# Nanobody design review: a halobacterial DUF7344 domain-containing protein

The nanobody covers a largely helical face of a DUF7344 domain-containing protein from Halobacteria, along with an adjoining loop. The surface mixes hydrophobic patches with many acidic side chains. Every structure and effect described here comes from prediction, and none from measurement.

Target sequence: MTSSSPPSDSAVLSPLSLDTVLELLANQRRRFALYSLLTADGSSVEFEPLIEDVATLEAALTEDALTRERYQDVAADLYQWHLPVLDDVGIIDYDPRQDLIRVFEDSCLRKWTLRVQQDEFL

Starting nanobody: QLQLVESGGGLVQPGGSLRLSCEASGSTISTASLAWYRQAPGKQRELVAWISRRGYTVYADSVKGRFTISRDNAKNTVYLQMNSLRPEDTAIYYCAAWRKTGGRFDNHWGKGTPVTVSS

Computed backbone of the complex, before any changes:
């Protein structure tokens, strides 16, 4: 059960284990990022729209304003923690210089993310 | 500049349906996330439904399967389709929008439209 060490040819990787998928889904901000990333119809998502999706959902849940502070906090957290985690398991590849995230499909992750999204508490 | 005006509220019997509209003016909603909130008398305002700028949605547990939020960017309007209405859905319903344009952060609320579900 190994999903964290992709070969240099990452186009065909082993599916993520259920344990890995559940770990990815155990953090609220990371779930919100995944909802945005996996909703994209194409294979790429820009970094700023991702931040906006996460920050506005967080603001809506707390009946709060979208502020520069919230936006910057979400951006820093995604950049420093959540995107690296997603990159390490091989479901994204991102280049901060180009503000672009490539998203790779994993059927287990997509299935569980959609189910969890249906149960996301407001 | 962005202004939000809700409409479509009214009196409806339990089990009935209403469609709320929130029309925006002054700027486009295409770059905004939108939500519906409601506030019943004597209660705190609560989020009902939220829709991202790209169309993914989140719902309150109490309305899942009965309410649908949607957006029509061409008409600059967000909707809330409310089916199988119950007396506990009685509230004033508010539209809200969040938008970032460059370095500016815009947060807007409508004035609300009342919905009453009663026999």
């Amino acid at each position: 059960m190994t999903s964290s060490s992709p070969p240099s040819d990452s186009a065909v990787l082993s599916p993520l284990s259920l344990d890995t998928v559940l770990e990815l889904l155990a953090n609220q901000r990371r779930r919100f990022a995944l909802y945005s990333l996996l909703t994209a119809d194409g294979s790429s998502v820009e970094f700023e729209p991702l931040i906006e999706d996460v920050a506005t959902l967080e603001a809506a849940l707390t009946e709060d304003a979208l502020t520069r502070e919230r936006y910057q906090d979400v951006a820093a957290d995604l950049y420093q923690w959540h995107l690296p985690v997603l990159d390490d398991v091989g479901i994204i590849d991102y280049d901060p210089r180009q503000d672009l995230i490539r998203v790779f499909e994993d059927s287990c992750l997509r299935k569980w993310t959609l189910r969890v999204q249906q149960d996301e508490f407001l | 500049q962005l202004q939000l005006v809700e409409s479509g509220g009214g009196l409806v019997q339990p089990g009935g349906s209403l469609r709320l509209s929130c029309e925006a003016s002054g700027s486009t909603i295409s770059t905004a996330s939108l939500a519906w909130y409601r506030q019943a008398p004597g209660k705190q305002r609560e989020l009902v439904a939220w829709i991202s700028r790209r169309g993914y949605t989140v719902y309150a547990d109490s309305v899942k399967g009965r309410f649908t939020i949607s957006r029509d960017n061409a008409k600059n309007t967000v909707y809330l389709q409310m089916n199988s209405l119950r007396p506990e859905d009685t509230a004033i319903y508010y539209c809200a929008a969040w938008r970032k344009t460059g370095g500016r952060f815009d947060n807007h609320w409508g004035k609300g439209t009342p919905v009453t579900v009663s026999s």

Numbering runs sequentially along each chain, without an antibody scheme. Each round mutates the parent, meaning the best design so far.

## Round 1: Binder position 98

Lysine goes in place of CDR3's Trp98, which lies against target Thr56, Ala59, Ala60 and Leu66 and hydrogen-bonds to the Asp64 backbone. With this mutation applied, predicted binding is reduced, and the parent stays. The nanobody docks differently, with the lysine at target Asp119 and Leu122. The original site probably accommodates a positive charge poorly.

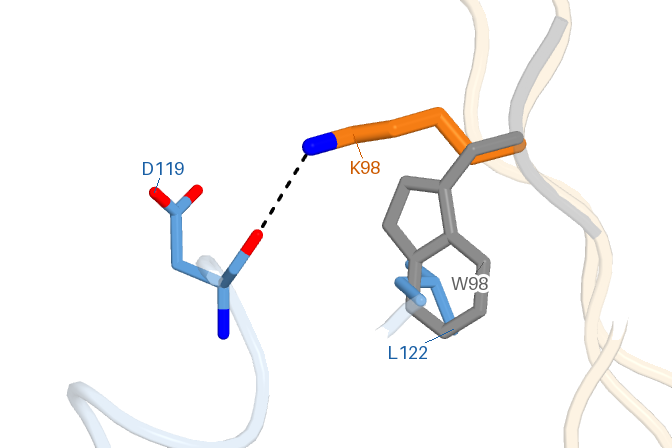
Lysine (orange) in place of Trp98 (gray), with target Asp119 and Leu122 (blue) and the parent laid onto the new pose. Here and below, any dashes link polar atoms that lie close in one sampled model; the text counts only contacts that most of the models share.

## Round 2: Binder position 56

This round tries glutamate in place of CDR2's Tyr56, which touches target Tyr35 and Thr39. Binding drops, per the model, so the tyrosine remains. Glutamate keeps both contacts but sits near target Asp53, which likely repels it.

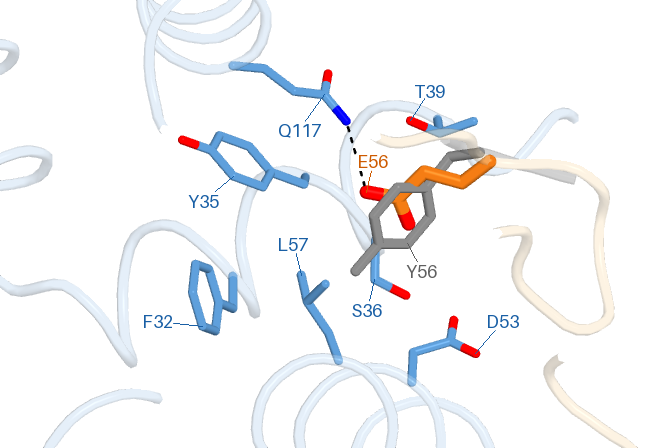
Glutamate in place of Tyr56, near target Tyr35, Thr39 and Asp53.

## Round 3: Binder positions 54 and 56

Lysines go in place of Arg54 and Tyr56 in CDR2. The arginine hydrogen-bonds to target Ser36 and pairs with Asp53; the tyrosine meets target Tyr35 and Thr39. In terms of predicted binding, the pair makes the nanobody far inferior to the parent and is discarded. No reliable pose emerges, so contacts cannot explain the loss.

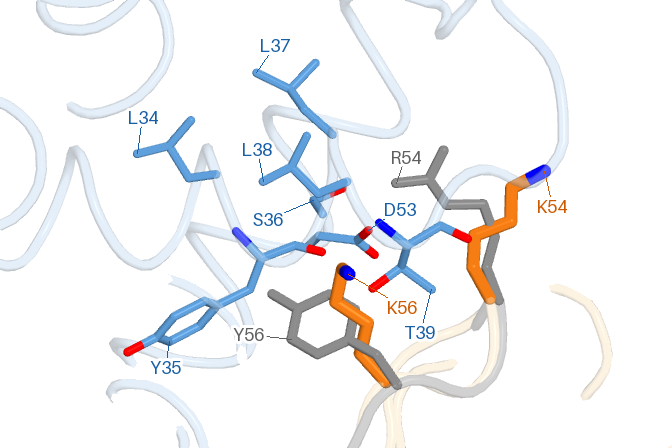
Lysines in place of Arg54 and Tyr56, laid onto the parent's pose near target Tyr35, Ser36, Thr39 and Asp53.

## Round 4: Binder position 100

Glutamate goes in place of CDR3's Lys100, which rests on target Glu52 and Tyr71. With this applied, modelled binding is reduced, and lysine stays. The glutamate still touches target Tyr71, but probably suffers repulsion from nearby Glu48 and Glu52.

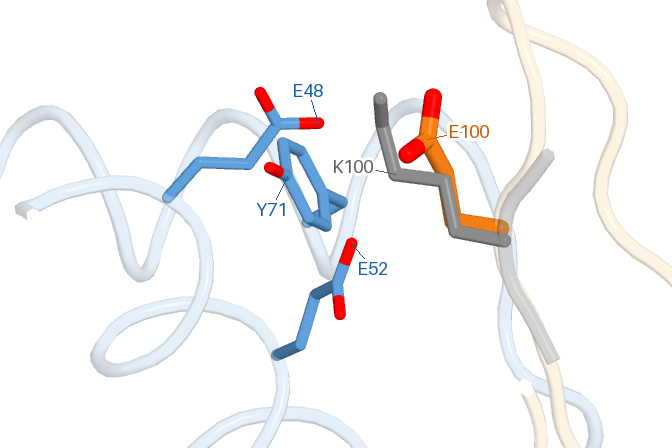
Glutamate in place of Lys100, with target Glu48, Glu52 and Tyr71.

## Round 5: Binder positions 50 and 103

This round tries tyrosine in place of CDR2's Trp50, which covers target Thr56, Leu57 and Ala60, and aspartate in place of CDR3's Gly103, which has no stable contact. Binding rises, per the model, and this becomes the parent.

The tyrosine keeps those contacts and adds hydrogen bonds to target Thr56 and the Leu57 backbone. The aspartate gains a backbone hydrogen bond to target Arg68. Either mutation could account for the gain.

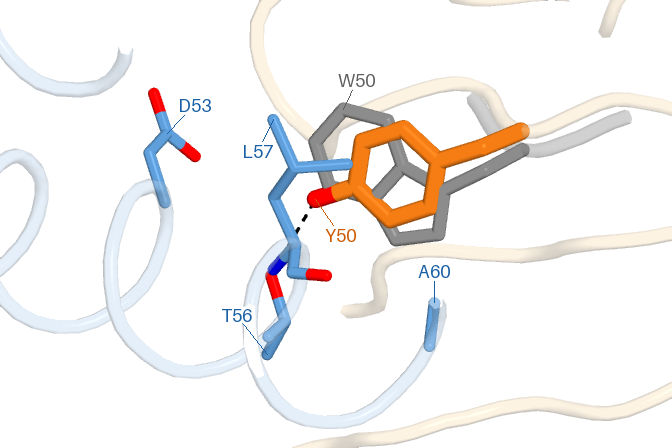
Tyrosine in place of Trp50, with target Asp53, Thr56, Leu57 and Ala60.

## Round 6: Binder positions 53, 58 and 102

Aspartate goes in place of Arg53, methionine in place of Val58 and lysine in place of Gly102. In CDR2, the arginine pairs with target Glu52 and the valine touches target Leu57, Glu120 and Phe121; the CDR3 glycine has no lasting partner. In predicted binding, the variant is on par with the parent, which is retained.

The aspartate sits near target Glu52 and Asp53, methionine touches target Tyr35, Leu57 and Glu120, and lysine stays free. The salt bridge may matter little, or another mutation may compensate.

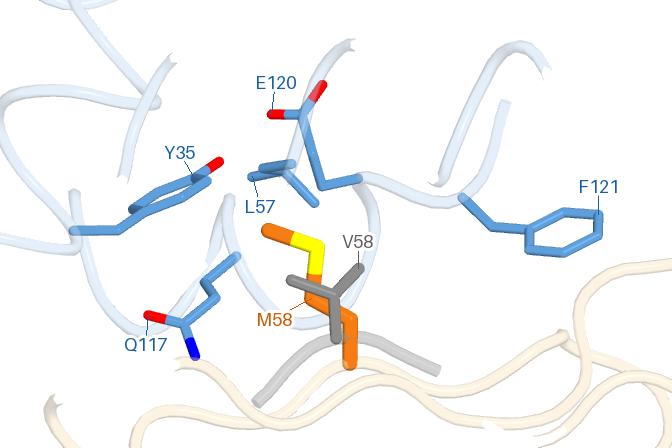
Methionine in place of Val58, with target Tyr35, Leu57, Glu120 and Phe121.

## Round 7: Binder positions 50, 53 and 57

CDR2 receives valine in place of Tyr50, lysine in place of Arg53 and asparagine in place of Thr57. The tyrosine engages target Thr56, Leu57 and Ala60, the arginine target Glu52, and the threonine's backbone target Gln117. With these applied, binding is predicted to weaken, and none is kept.

Lysine and asparagine preserve their predecessors' contacts, but valine reaches only target Leu57, and binder Trp109 leaves target Glu63. The missing ring is the likeliest cause, though it is not isolated.

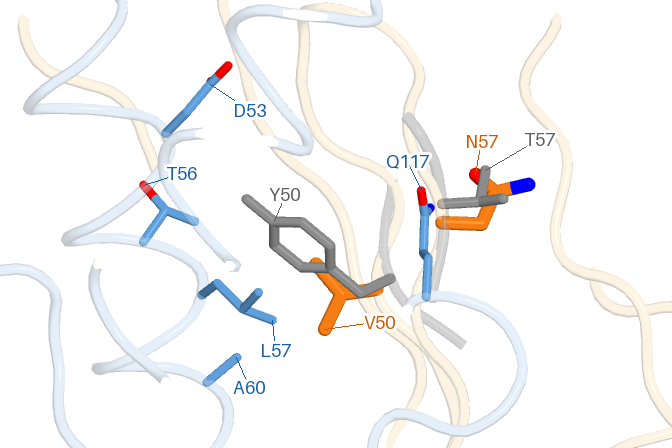
Valine in place of Tyr50 and asparagine in place of Thr57, with target Thr56, Leu57, Ala60 and Gln117.

## Round 8: Binder position 58

This round tries tyrosine in place of Val58, which sits against target Leu57, Glu120 and Phe121. Computed binding drops, so valine stays. The ring meets target Leu61 and Phe121, while binder Thr57 and Lys64 lose hydrogen bonds to target Gln117 and Gln118. Its bulk probably displaces this edge of the interface.

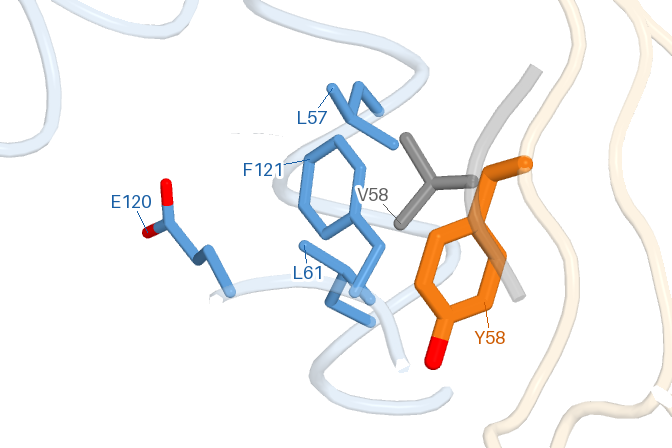
Tyrosine in place of Val58, with target Leu57, Leu61, Glu120 and Phe121.

## Round 9: Binder position 104

Glutamate goes in place of CDR3's Arg104, which has no persistent target contact. For predicted binding, this leaves the nanobody level with the parent, and it is not adopted. Glutamate finds no partner either, which likely explains why reversing the charge matters so little.

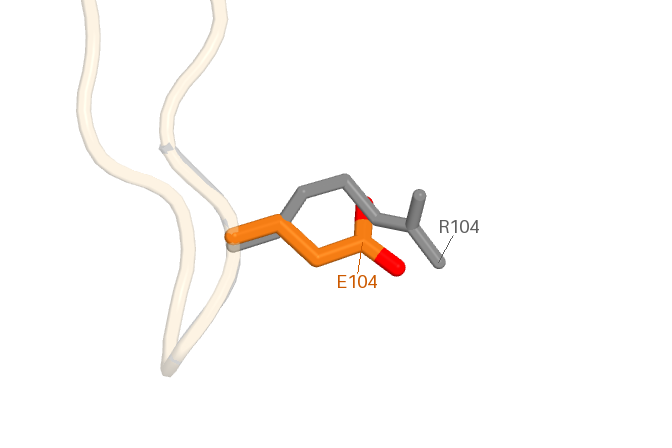
Glutamate in place of Arg104, with no target residue close enough to draw.

## Round 10: Binder positions 54, 58 and 100

Serine goes in place of Arg54, tyrosine in place of Val58 and histidine in place of Lys100. The arginine bonds to the target's Ser36 backbone, the valine touches its Leu57, Glu120 and Phe121, and the lysine pairs with its Glu48 while touching Glu52 and Tyr71. With these applied, modelled binding is greatly reduced, and the parent stands.

Serine hydrogen-bonds to target Asp53, tyrosine touches only target Leu61, and histidine keeps the lysine's neighbours without the salt bridge. The tyrosine is unfavorable alone, and the others probably deepen the loss.

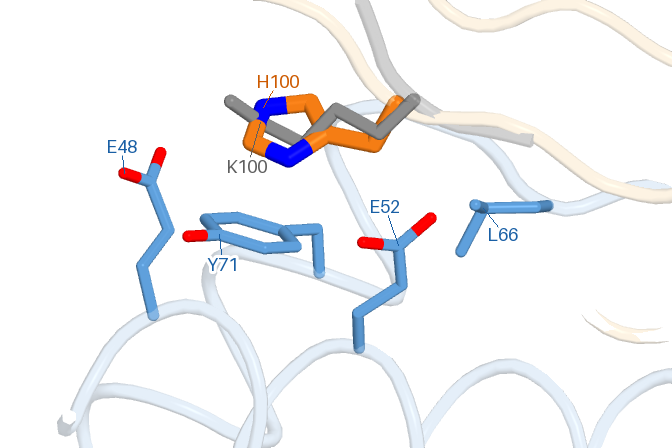
Histidine in place of Lys100, with target Glu48, Glu52, Leu66 and Tyr71.

## Round 11: Binder positions 33, 50 and 56

This round tries alanine in place of CDR1's Ser33, tryptophan in place of Tyr50 and leucine in place of Tyr56. Binder Ser33 and Tyr50 hydrogen-bond to target Thr56, the latter also engaging Leu57 and Ala60. Binder Tyr56 contacts target Tyr35, Ser36, Asp53 and Leu57. Binding rises, per the model, and all three carry forward.

Alanine touches target Thr56, tryptophan spans target Asp53, Thr56, Leu57 and Ala60, and leucine meets target Tyr35 and Ser36. All three positions lose hydrogen bonds, while binder Ser52 gains one to target Asp53. A better collective nonpolar fit may outweigh those losses.

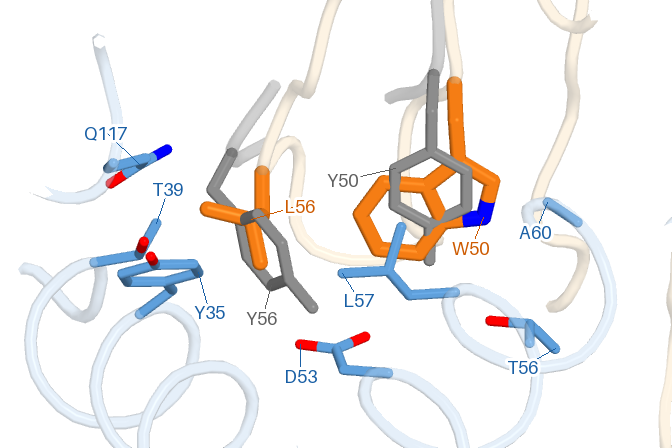
Leucine in place of Tyr56 and tryptophan in place of Tyr50, with target Tyr35, Asp53, Thr56, Leu57 and Ala60.

## Round 12: Binder positions 53, 54 and 98

Proline goes in place of Arg53, isoleucine in place of Arg54 and arginine in place of Trp98. The original arginines pair with target Glu52 and Asp53, the second also reaching Ser36, Val45 and Pro49. The tryptophan spans the target's helix and loop from Thr56 to Leu66. In expected binding, the variant is far inferior to the parent and is dropped.

It has no dependable pose to interpret. Proline may distort CDR2, and the positive charge at 98 echoes round 1, but the causes cannot be separated.

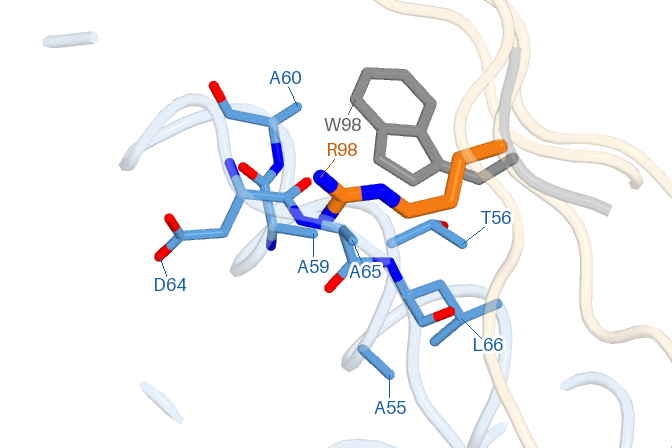
Arginine in place of Trp98, laid onto the parent's pose near target Thr56, Ala60, Asp64 and Leu66.

## Round 13: Binder positions 52 and 105

Tyrosine goes in place of CDR2's Ser52, which hydrogen-bonds to target Asp53, and leucine in place of CDR3's Phe105, which nestles among target Leu66, Thr67, Arg68 and Tyr71. With both applied, predicted binding is sharply reduced, and neither is kept. The variant cannot be placed with confidence, so crowding at 52 and lost aromatic packing at 105 are only possibilities.

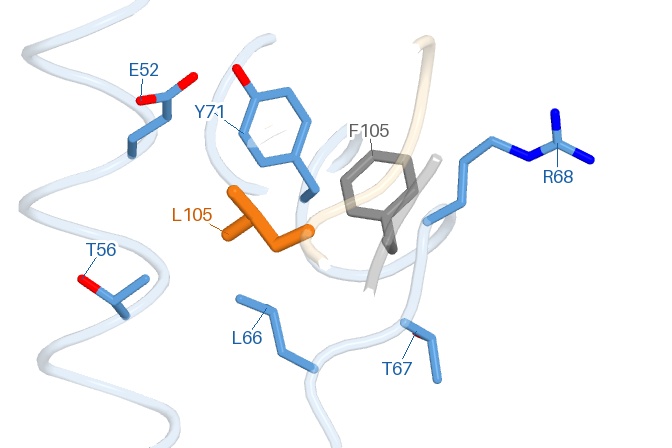
Leucine in place of Phe105, with target Leu66, Thr67, Arg68 and Tyr71.

## Round 14: Binder positions 52, 53 and 98

This round tries asparagine in place of Ser52, glycine in place of Arg53 and glutamine in place of Trp98. The originals contact target Asp53, Glu52 and the patch from Thr56 to Leu66, respectively. Binding holds about steady, per the model, and the parent stays.

Asparagine keeps the bond to target Asp53, while glycine loses the salt bridge. Glutamine packs less but retains target Leu66 and the Asp64 backbone bond, suggesting that a neutral donor can serve here. A new backbone bond between binder Tyr59 and target Phe121 may also compensate.

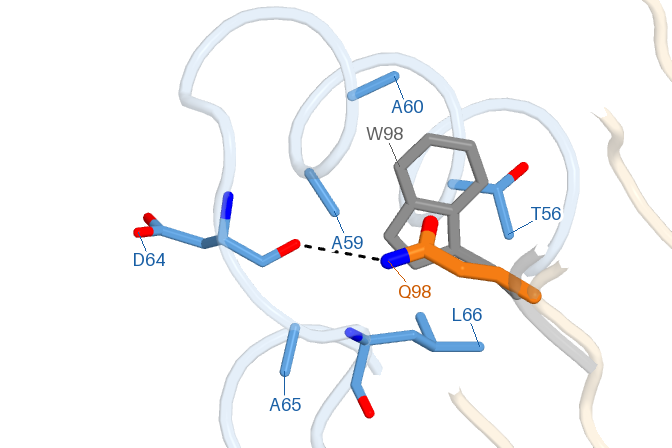
Glutamine in place of Trp98, with target Thr56, Ala60, Asp64 and Leu66.

## Round 15: Binder position 54

Methionine goes in place of Arg54, which hydrogen-bonds to target Ser36, pairs with Asp53 and touches Val45 and Pro49. In terms of predicted binding, this makes the nanobody superior to the parent, and it is kept.

Methionine lies against target Val45, Pro49, Leu50 and Asp53. The binder backbone at 53 and 54 now bonds to target Asp53, and at 59 to target Phe121. A flexible, nonpolar chain apparently suits this pocket better than arginine does.

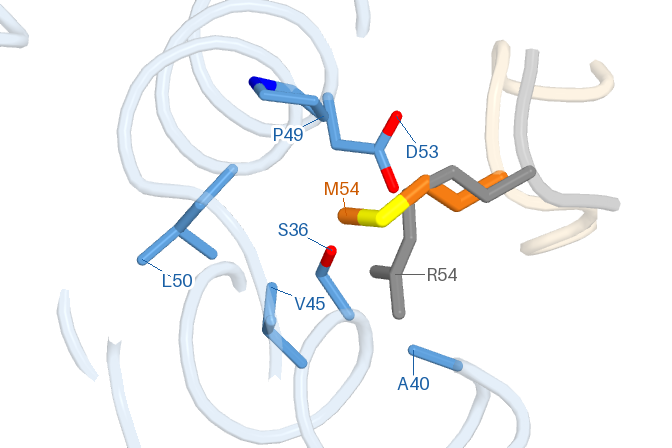
Methionine in place of Arg54, with target Val45, Pro49, Leu50 and Asp53.

## What this target wants

The best design comes from round 15 and is predicted to bind far better than the start, in a well-defined pose. It carries alanine in place of Ser33, methionine in place of Arg54, leucine in place of Tyr56 and aspartate in place of Gly103.

Final nanobody: QLQLVESGGGLVQPGGSLRLSCEASGSTISTAALAWYRQAPGKQRELVAWISRMGLTVYADSVKGRFTISRDNAKNTVYLQMNSLRPEDTAIYYCAAWRKTGDRFDNHWGKGTPVTVSS

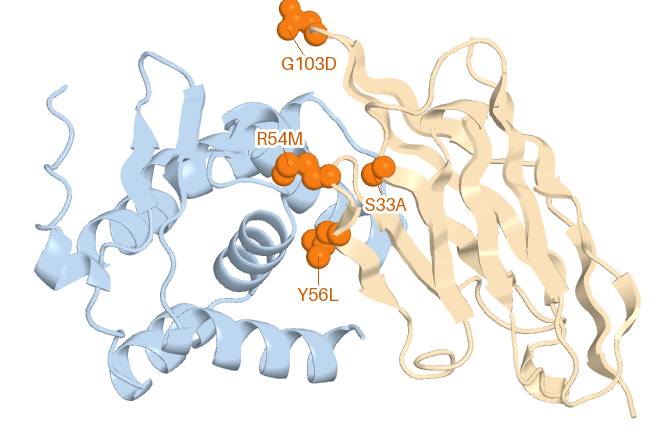
The final complex, with the target pale blue, the binder pale orange and side chains that differ from the start as orange spheres.

The predictions favor nonpolar packing on the target's helices: an aromatic ring at binder position 50, methionine at 54, an uncharged hydrophobic residue at 56 and an aliphatic one such as valine at 58. Alanine fits at 33, and a small hydrogen-bonding residue at 52. Framework Tyr37, Arg45, Leu47 and Trp109 cover target Ala60, Leu61 and Glu63, but remain untested.

In CDR3, they favor a neutral hydrogen-bond donor at 98, lysine at 100 facing target Glu48, and retaining Phe105. Binder Asp103 ends up in a salt bridge with target Arg68, though its separate benefit is unknown. Binder positions 53, 102 and 104 appear tolerant.

The predictions argue against glutamate at binder positions 56 or 100, tyrosine at 58 and positive charge at 98. Acidic as this target is, a salt bridge is not always preferred to close hydrophobic packing.